# Mutating a minibinder against a PD-(D/E)XK nuclease domain-containing protein

The target is a PD-(D/E)XK nuclease domain-containing protein from Coprobacillaceae.

Target sequence: GNVINAIDYLSDVLENSISYYDNYESFYHGFMIGFLKADGYEVKSNRESGKGRFDIALIPARKTKTCIVIECKHSFHEDDLIEDSQKAAKQIERNDYLKSFESKGYRQVLGYGISFYKKQCYVTKV

Starting binder sequence: MELTEEERRRKEELEAMVAPFKMARKLLKIIKKDVPGDDPGIDQRLKRVEKYEKYYEEELKKQ

In silico complex, binder last:
Amino acid sequence: GNVINAIDYLSDVLENSISYYDNYESFYHGFMIGFLKADGYEVKSNRESGKGRFDIALIPARKTKTCIVIECKHSFHEDDLIEDSQKAAKQIERNDYLKSFESKGYRQVLGYGISFYKKQCYVTKV
Amino acid sequence: MELTEEERRRKEELEAMVAPFKMARKLLKIIKKDVPGDDPGIDQRLKRVEKYEKYYEEELKKQ
């Protein structure tokens, strides 16, 4: 199923990399796509290579369910985690991602900025 | 040397697998608090992430 495909993808990234950190963003991106799937939801994602960020939308088939928008940012240092999660949340606001889904008819849309550094992460709600 | 290169690589790979599950669990718990009512899709995701997090943590302890 989709979970096994996600594990295979992550294993391939680790095997084909000289350094885990060279593919860090790609690793987390593939993980999120594979493990956030659920029946009745579509996962859409965009990633800009080399920018240290990607976004993910969890889009329910029924518009009466909650749509979730996530912006992920790779931090350069552990001390940057809180600020980077806040910047990611502000990027969701600046790009009007929530209003974009609301205009398509989704009743409730929630946004989250996530930062990660090595094995740590921080989450800021929009 | 207490670990061979193969053992060191395996341990590093297991540590790398645990981290994203911890991140996803943290996120999903926050989402669960914010979403009105019960949402089986959120619960389904959370249970799955917790299962794999535990699996990889136990595998890491065997190293």

Every structure and binding outcome here is a computed prediction, and none has been measured in an experiment.

## The first helix and the target's aromatic patch

The first variant carries Met17Lys and Pro20Gln in the binder's first helix, and it ranks worse than its parent, the starting design. Met17 lies against target Leu10, Leu14 and Phe27, whereas the charged lysine finds no lasting partner. Gln20 keeps proline's contacts with an aromatic patch formed by target Phe27, Tyr28 and Phe31. Lost nonpolar packing may contribute, but neither mutation is tested alone.

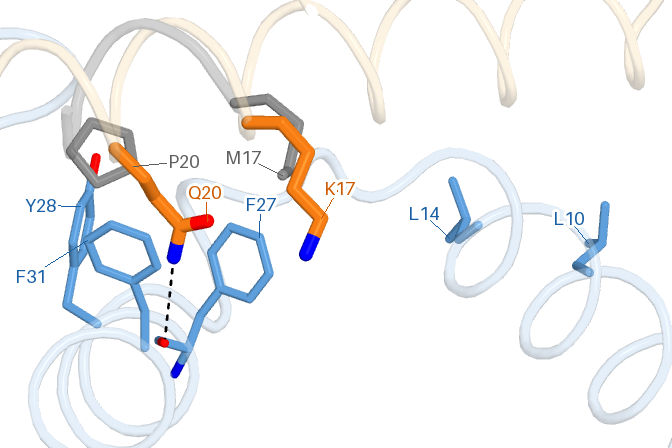
Pro20Gln and Met17Lys near target Leu10, Leu14, Phe27, Tyr28 and Phe31, with old side chains gray, new ones orange and target residues blue. The close-ups each come from a single predicted structure, whose polar contacts are dashed; the text follows the consensus of the predictions, so the two can differ.

With Ala16Pro and Ala19Val, the binder is predicted to bind far worse. Val19 adds target Tyr28 to its contact with Lys119, while Pro16 keeps target Leu14 but loses Tyr20. Proline has no backbone amide hydrogen, so a new one here may strain the first helix.

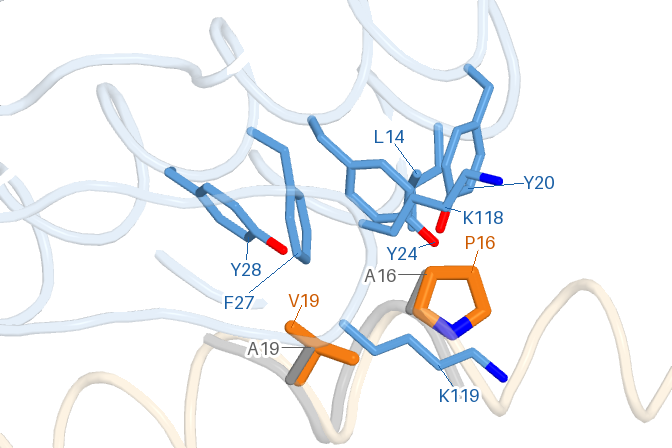
Ala19Val and Ala16Pro beside target Leu14, Tyr20, Tyr28 and Lys119.

Phe21Val and Asp34Ser, in the middle and at the end of that helix, have a strongly negative predicted effect. In the parent, Phe21 rests on target Phe31 and Phe35, and Asp34 forms a hydrogen bond to target Tyr112 and a salt bridge with Lys125. The variant cannot be placed reliably, so any cost of removing the ring or the charge is an inference.

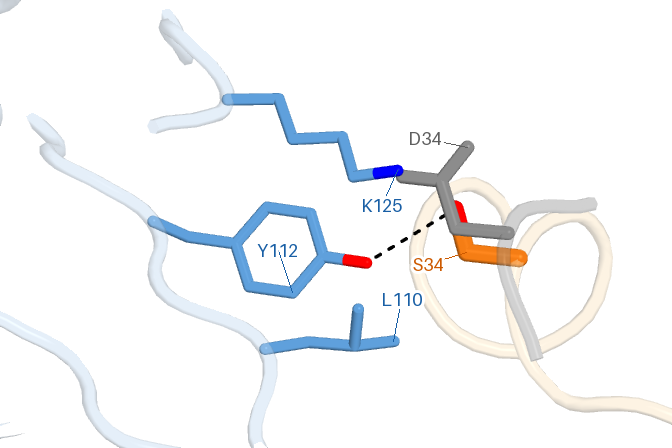
Asp34Ser with target Leu110, Tyr112 and Lys125.

Pairing Pro20Phe with Pro36Gly, in the loop between the helices, gives a variant that ranks worse. Phe20 meets the same target aromatics as proline despite its bulk. Gly36 gives up the contact with target Gln108 and may also loosen the loop.

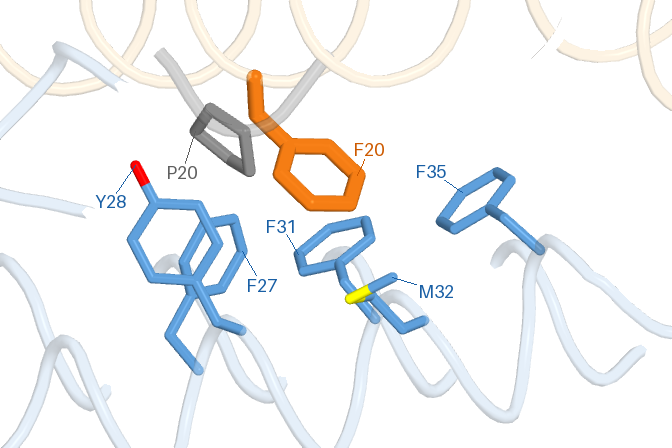
Pro20Phe among target Phe27, Tyr28, Phe31, Met32 and Phe35.

## The target's strands and the second helix

Lys26Tyr in the first helix and Arg45Lys in the second have a negative predicted effect. Tyr26 exchanges a hydrogen bond to the backbone of target Cys121 for packing against Cys121 and Val123. Arg45 bonds to the backbone of target Leu36 and lies against Leu36, Ala38 and Tyr41, but Lys45 touches only target Phe35. Keeping the charge does not preserve the contacts.

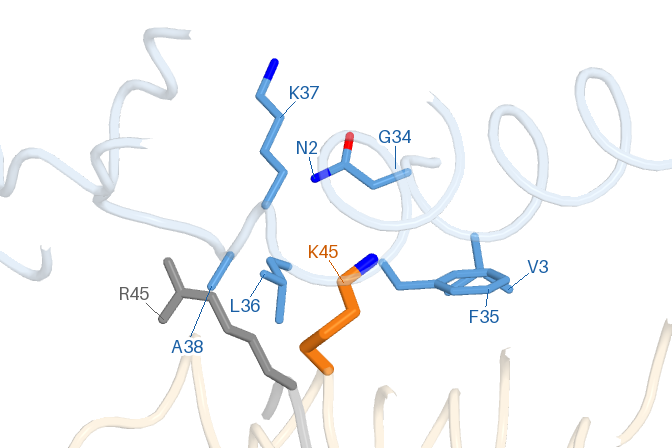
Arg45Lys near target Phe35, Leu36, Lys37 and Ala38.

A variant combining Pro20Ile, Leu27Trp and Arg48Tyr ranks far worse, and its position on the target is uncertain. The parent's Leu27 fits against target strand residues Tyr112 and Ile114, where tryptophan may be too large. In the second helix, Arg48 bonds to the backbone of target Phe35 and Lys37, an arrangement tyrosine would struggle to copy.

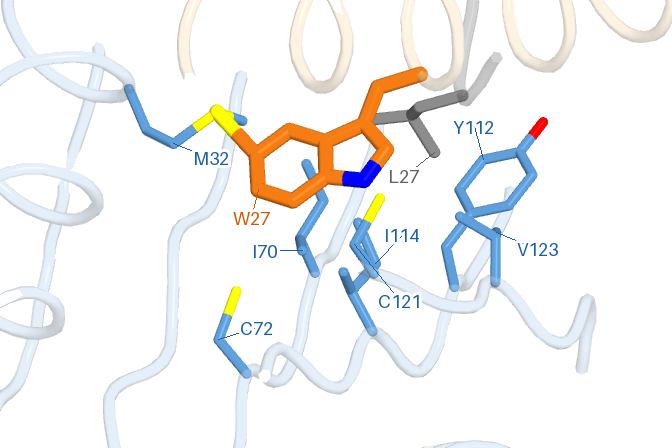
Leu27Trp among target Met32, Ile70, Tyr112, Ile114 and Val123.

Leu27Gly with the loop mutation Asp39Arg is also predicted to bind far worse. No dependable complex emerges, but glycine removes the side chain that meets target Tyr112 and Ile114, and it tends to destabilize helices. Arginine reverses the charge of a residue that hydrogen-bonds to target Tyr41.

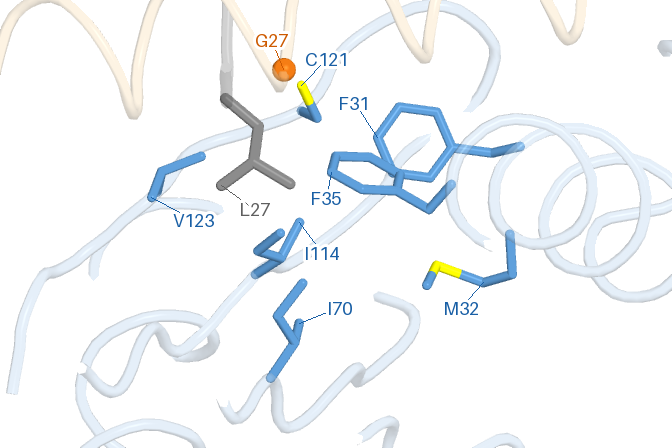
Leu27Gly near target Met32, Ile70, Ile114 and Val123.

The predicted effect of Met17Trp with Lys26Tyr is neutral, and the parent stays. Trp17 retains methionine's partners and adds target Ser11, while Tyr26 again swaps its hydrogen bond for packing against target Cys121 and Val123. Binder Met23 loses target Met32 and Ile114, so gains and losses may cancel.

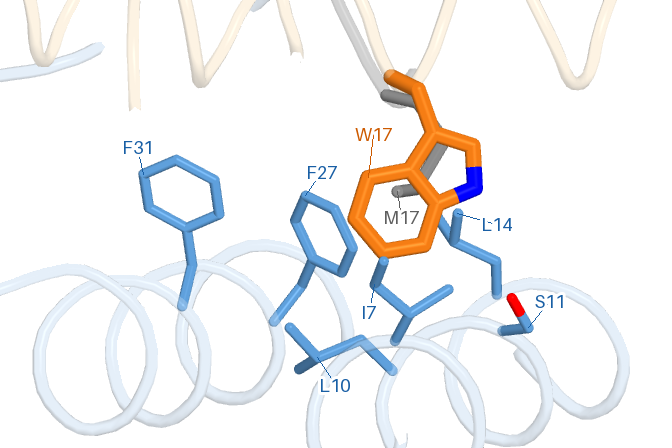
Met17Trp beside target Leu10, Ser11, Leu14 and Phe27.

Together, Asp34Lys and Arg45Lys rank far worse, leaving no trustworthy model of the complex. Lys34 puts a positive charge where the parent pairs with target Lys125. Repulsion is a plausible cause, although Arg45Lys has also appeared in an earlier losing variant.

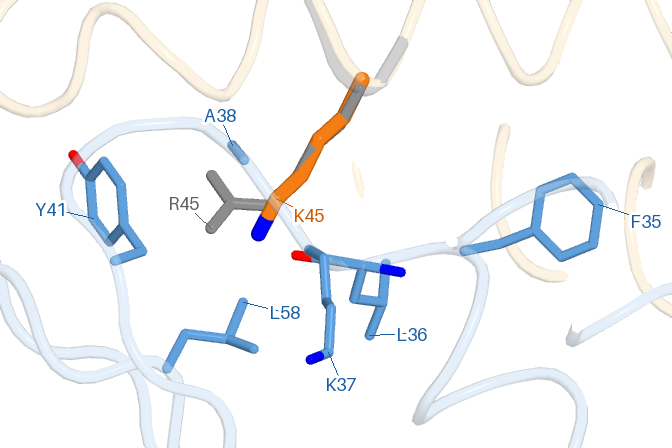
Arg45Lys, with the variant overlaid on the parent's pose, near target Leu36, Ala38, Tyr41 and Leu58.

Pro40Glu and Arg48Lys, both in the second helix, leave the ranking about the same and are not kept. Position 40 has no persistent target contact in either form. Lys48 loses arginine's packing against target Val3 and Phe35 and its backbone hydrogen bonds, suggesting that these are dispensable here.

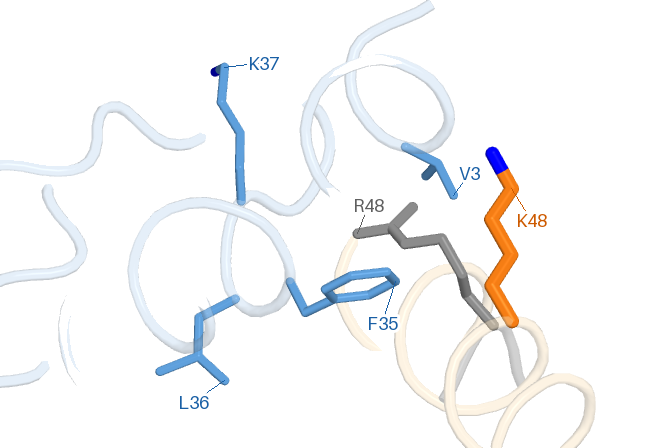
Arg48Lys with target Val3, Phe35, Leu36 and Lys37.

## The first helix along target Lys125 and Tyr28

For Met17Asn with Asp34Glu, the predicted effect is strongly negative. Glu34 preserves the hydrogen bond to target Tyr112 and the salt bridge with Lys125. The short, polar Asn17 only grazes target Ser11 and Leu14. Lost packing or the longer acid could matter, but the contacts do not readily explain so large a drop.

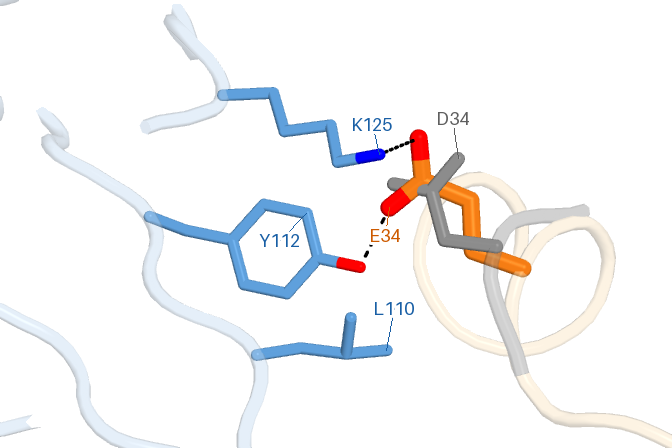
Asp34Glu beside target Leu110, Tyr112 and Lys125.

The variant with Pro20Phe and Met23Phe is predicted to bind far worse. Phe20 adds target Tyr24, and Phe23 keeps methionine's contacts with target Tyr28, Met32, Ile114 and Cys121. However, binder Ala16 and Met17 lose some packing, and Lys26 loses its bond to target Cys121. Two large rings about a turn apart may keep the helix from seating well.

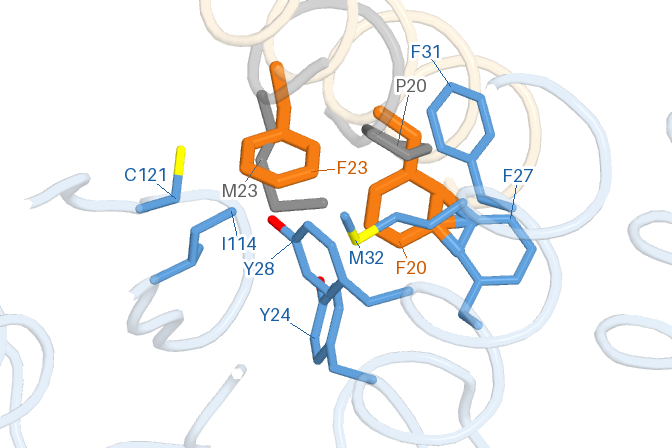
Met23Phe and Pro20Phe among target Tyr24, Tyr28, Phe31, Met32 and Cys121.

Met23His with Arg48Lys ranks better and becomes the new parent. His23 hydrogen-bonds to target Tyr28 and the backbone of Lys119, and sits against Gln120 and Cys121, while Lys48 has no stable partner. The binder shifts, letting the backbone of its Ala16 bond to target Tyr24. Since Arg48Lys was earlier part of a neutral pair, histidine's polar ring is a plausible source of the gain, though it is never tested alone.

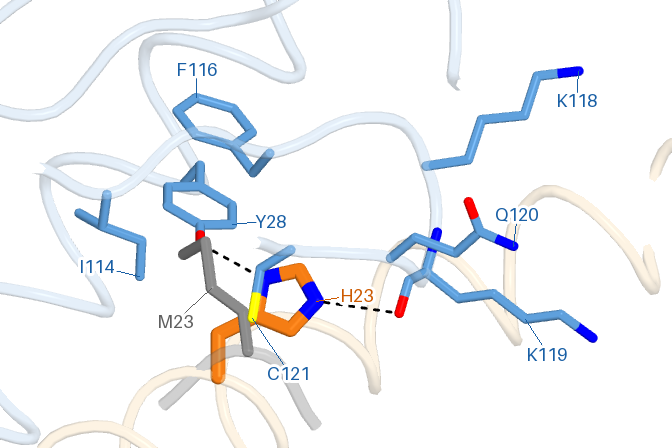
Met23His near target Tyr28, Lys119, Gln120 and Cys121.

## Around target Tyr24 and Phe27

On this parent, Ala16Arg and Met17Lys have a neutral predicted effect and are not retained. Arg16 gains a salt bridge with target Glu15 and a hydrogen bond to Tyr20. Lys17 leaves target Leu10 and Phe27 for Ser11, so lost nonpolar packing may offset the new polar bonds.

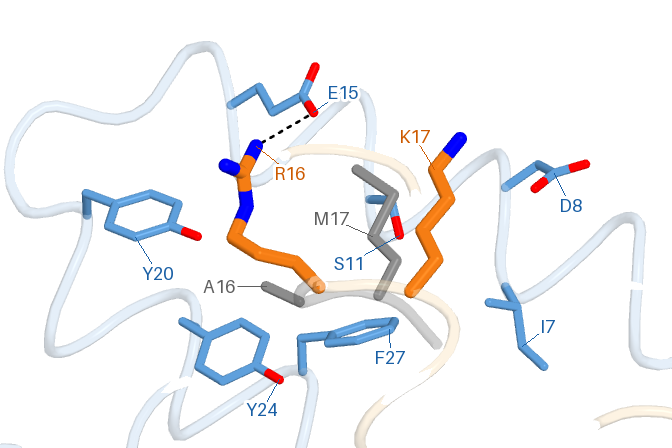
Met17Lys and Ala16Arg with target Ser11, Glu15, Tyr20, Tyr24 and Phe27.

Ala16Met with Pro20Trp is predicted to bind about as well as the parent, which stays in place. Met16 reaches target Lys118 and Lys119, and Trp20 adds target Leu10 and a hydrogen bond to Tyr24. Meanwhile, binder Met17 loses target Phe27, and binder Asp39 loses a salt bridge with target Lys65. The added bulk seems to trade one set of contacts for another.

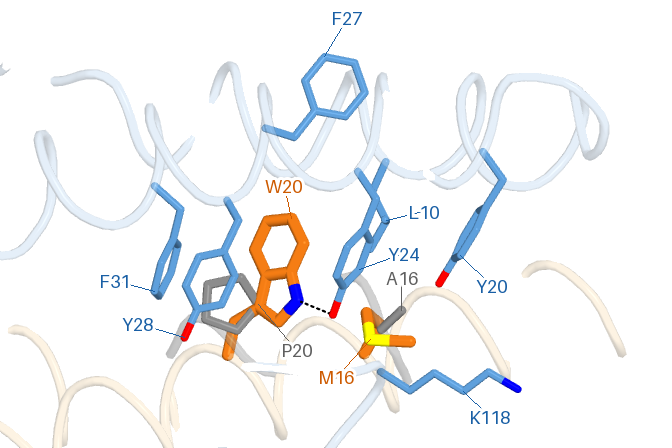
Pro20Trp and Ala16Met among target Leu10, Tyr24, Phe27, Tyr28 and Lys118.

The predicted effect of Ala16Arg, Pro20Ala and Phe21Ser is positive, and all three are carried forward. Arg16 now lies along target Tyr24 and Phe27, Ala20 against target Tyr28 and Phe31, and Ser21 against target Phe35. The binder shifts again, and its His23 gains a bond to the backbone of target Gln120. Smaller side chains and the removal of a proline may let the helix settle more favorably, but the credit belongs to the combination.

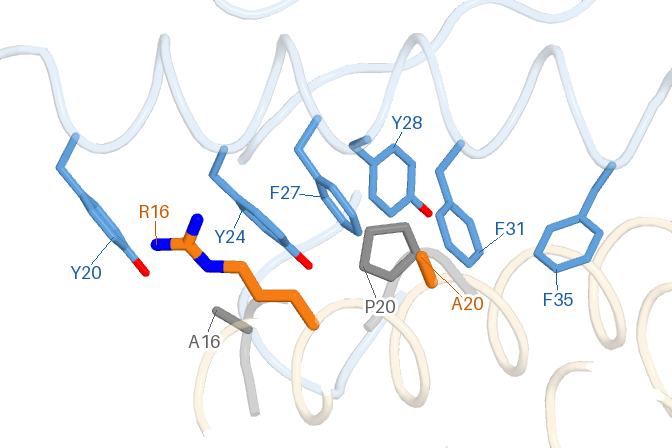
Pro20Ala and Ala16Arg near target Tyr24, Phe27, Tyr28 and Phe31.

## Either side of the binder's loop

With Met17Lys and Arg45Met, the variant is predicted to bind better and takes over as parent. Lys17 keeps methionine's contacts with target Phe27 and Phe31, presumably through its hydrocarbon stem. Met45 gives up a backbone hydrogen bond but holds target Leu36, Ala38 and Tyr41 and adds Leu58. That largely nonpolar site may suit an uncharged chain, although either mutation could contribute.

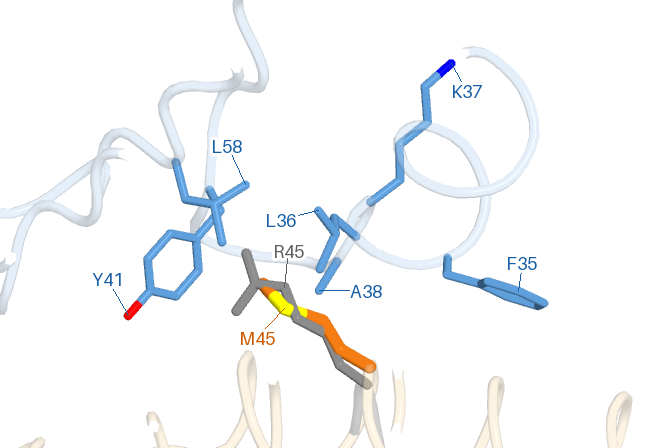
Arg45Met among target Leu36, Ala38, Tyr41 and Leu58.

Asp34Ser with the second-helix mutation Val49Glu ranks far worse. Ser34 still bonds to target Tyr112 but loses the salt bridge with Lys125, and Glu49 loses valine's packing against target Phe35. Either the missing charge pair or the missing nonpolar contact could account for the drop.

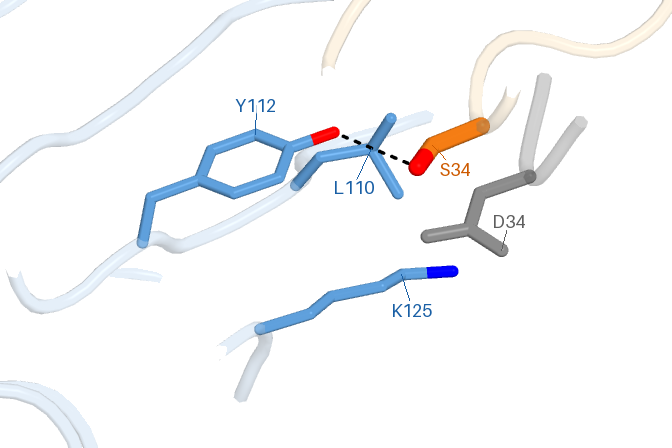
Asp34Ser next to target Leu110, Tyr112 and Lys125.

## The interface as a whole

The best design carries Ala16Arg, Met17Lys, Pro20Ala, Phe21Ser, Met23His, Arg45Met and Arg48Lys. It ranks far better than the starting design, and its interface is predicted with confidence.

Final binder sequence: MELTEEERRRKEELERKVAASKHARKLLKIIKKDVPGDDPGIDQMLKKVEKYEKYYEEELKKQ

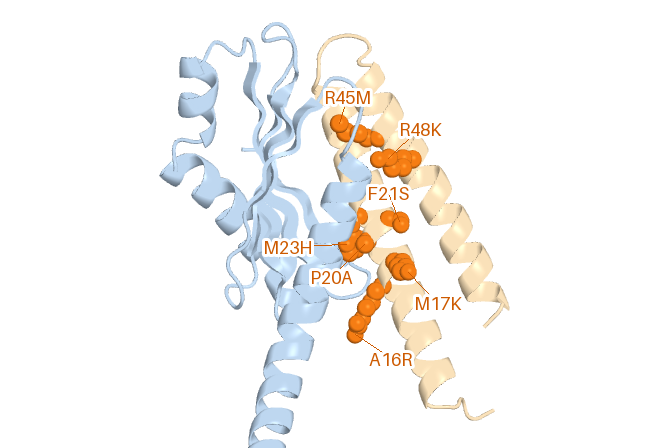
The final complex, with the target pale blue, the binder pale orange and side chains that differ from the start as orange spheres.

The predictions favor a first helix with small side chains at binder positions 20, 21 and 24, facing the target surface that runs from Phe27 to Phe35. Long chains at binder positions 16 and 17 can then lie against target Tyr24, Phe27 and Phe31. This depends on context, since Arg16 and Lys17 together bring no gain while the binder still has Pro20 and Phe21.

Toward the target's strands, the favored binder has His23 hydrogen-bonding to target Tyr28 and the backbone of Lys119 and Gln120. Its aliphatic Leu27, Ile30 and Ile31 surround target Tyr112, and its Asp34 links target Tyr112 and Lys125. In the second helix, the predictions favor nonpolar chains, with Met45 reaching target Leu36 and Leu58 and Val49 covering target Phe35.

The predictions argue against proline at binder position 16, phenylalanine at 20, glycine or tryptophan at 27, lysine at 45, and serine, lysine or glutamate in place of Asp34. Each of these appears only alongside other mutations, so its individual cost remains an inference.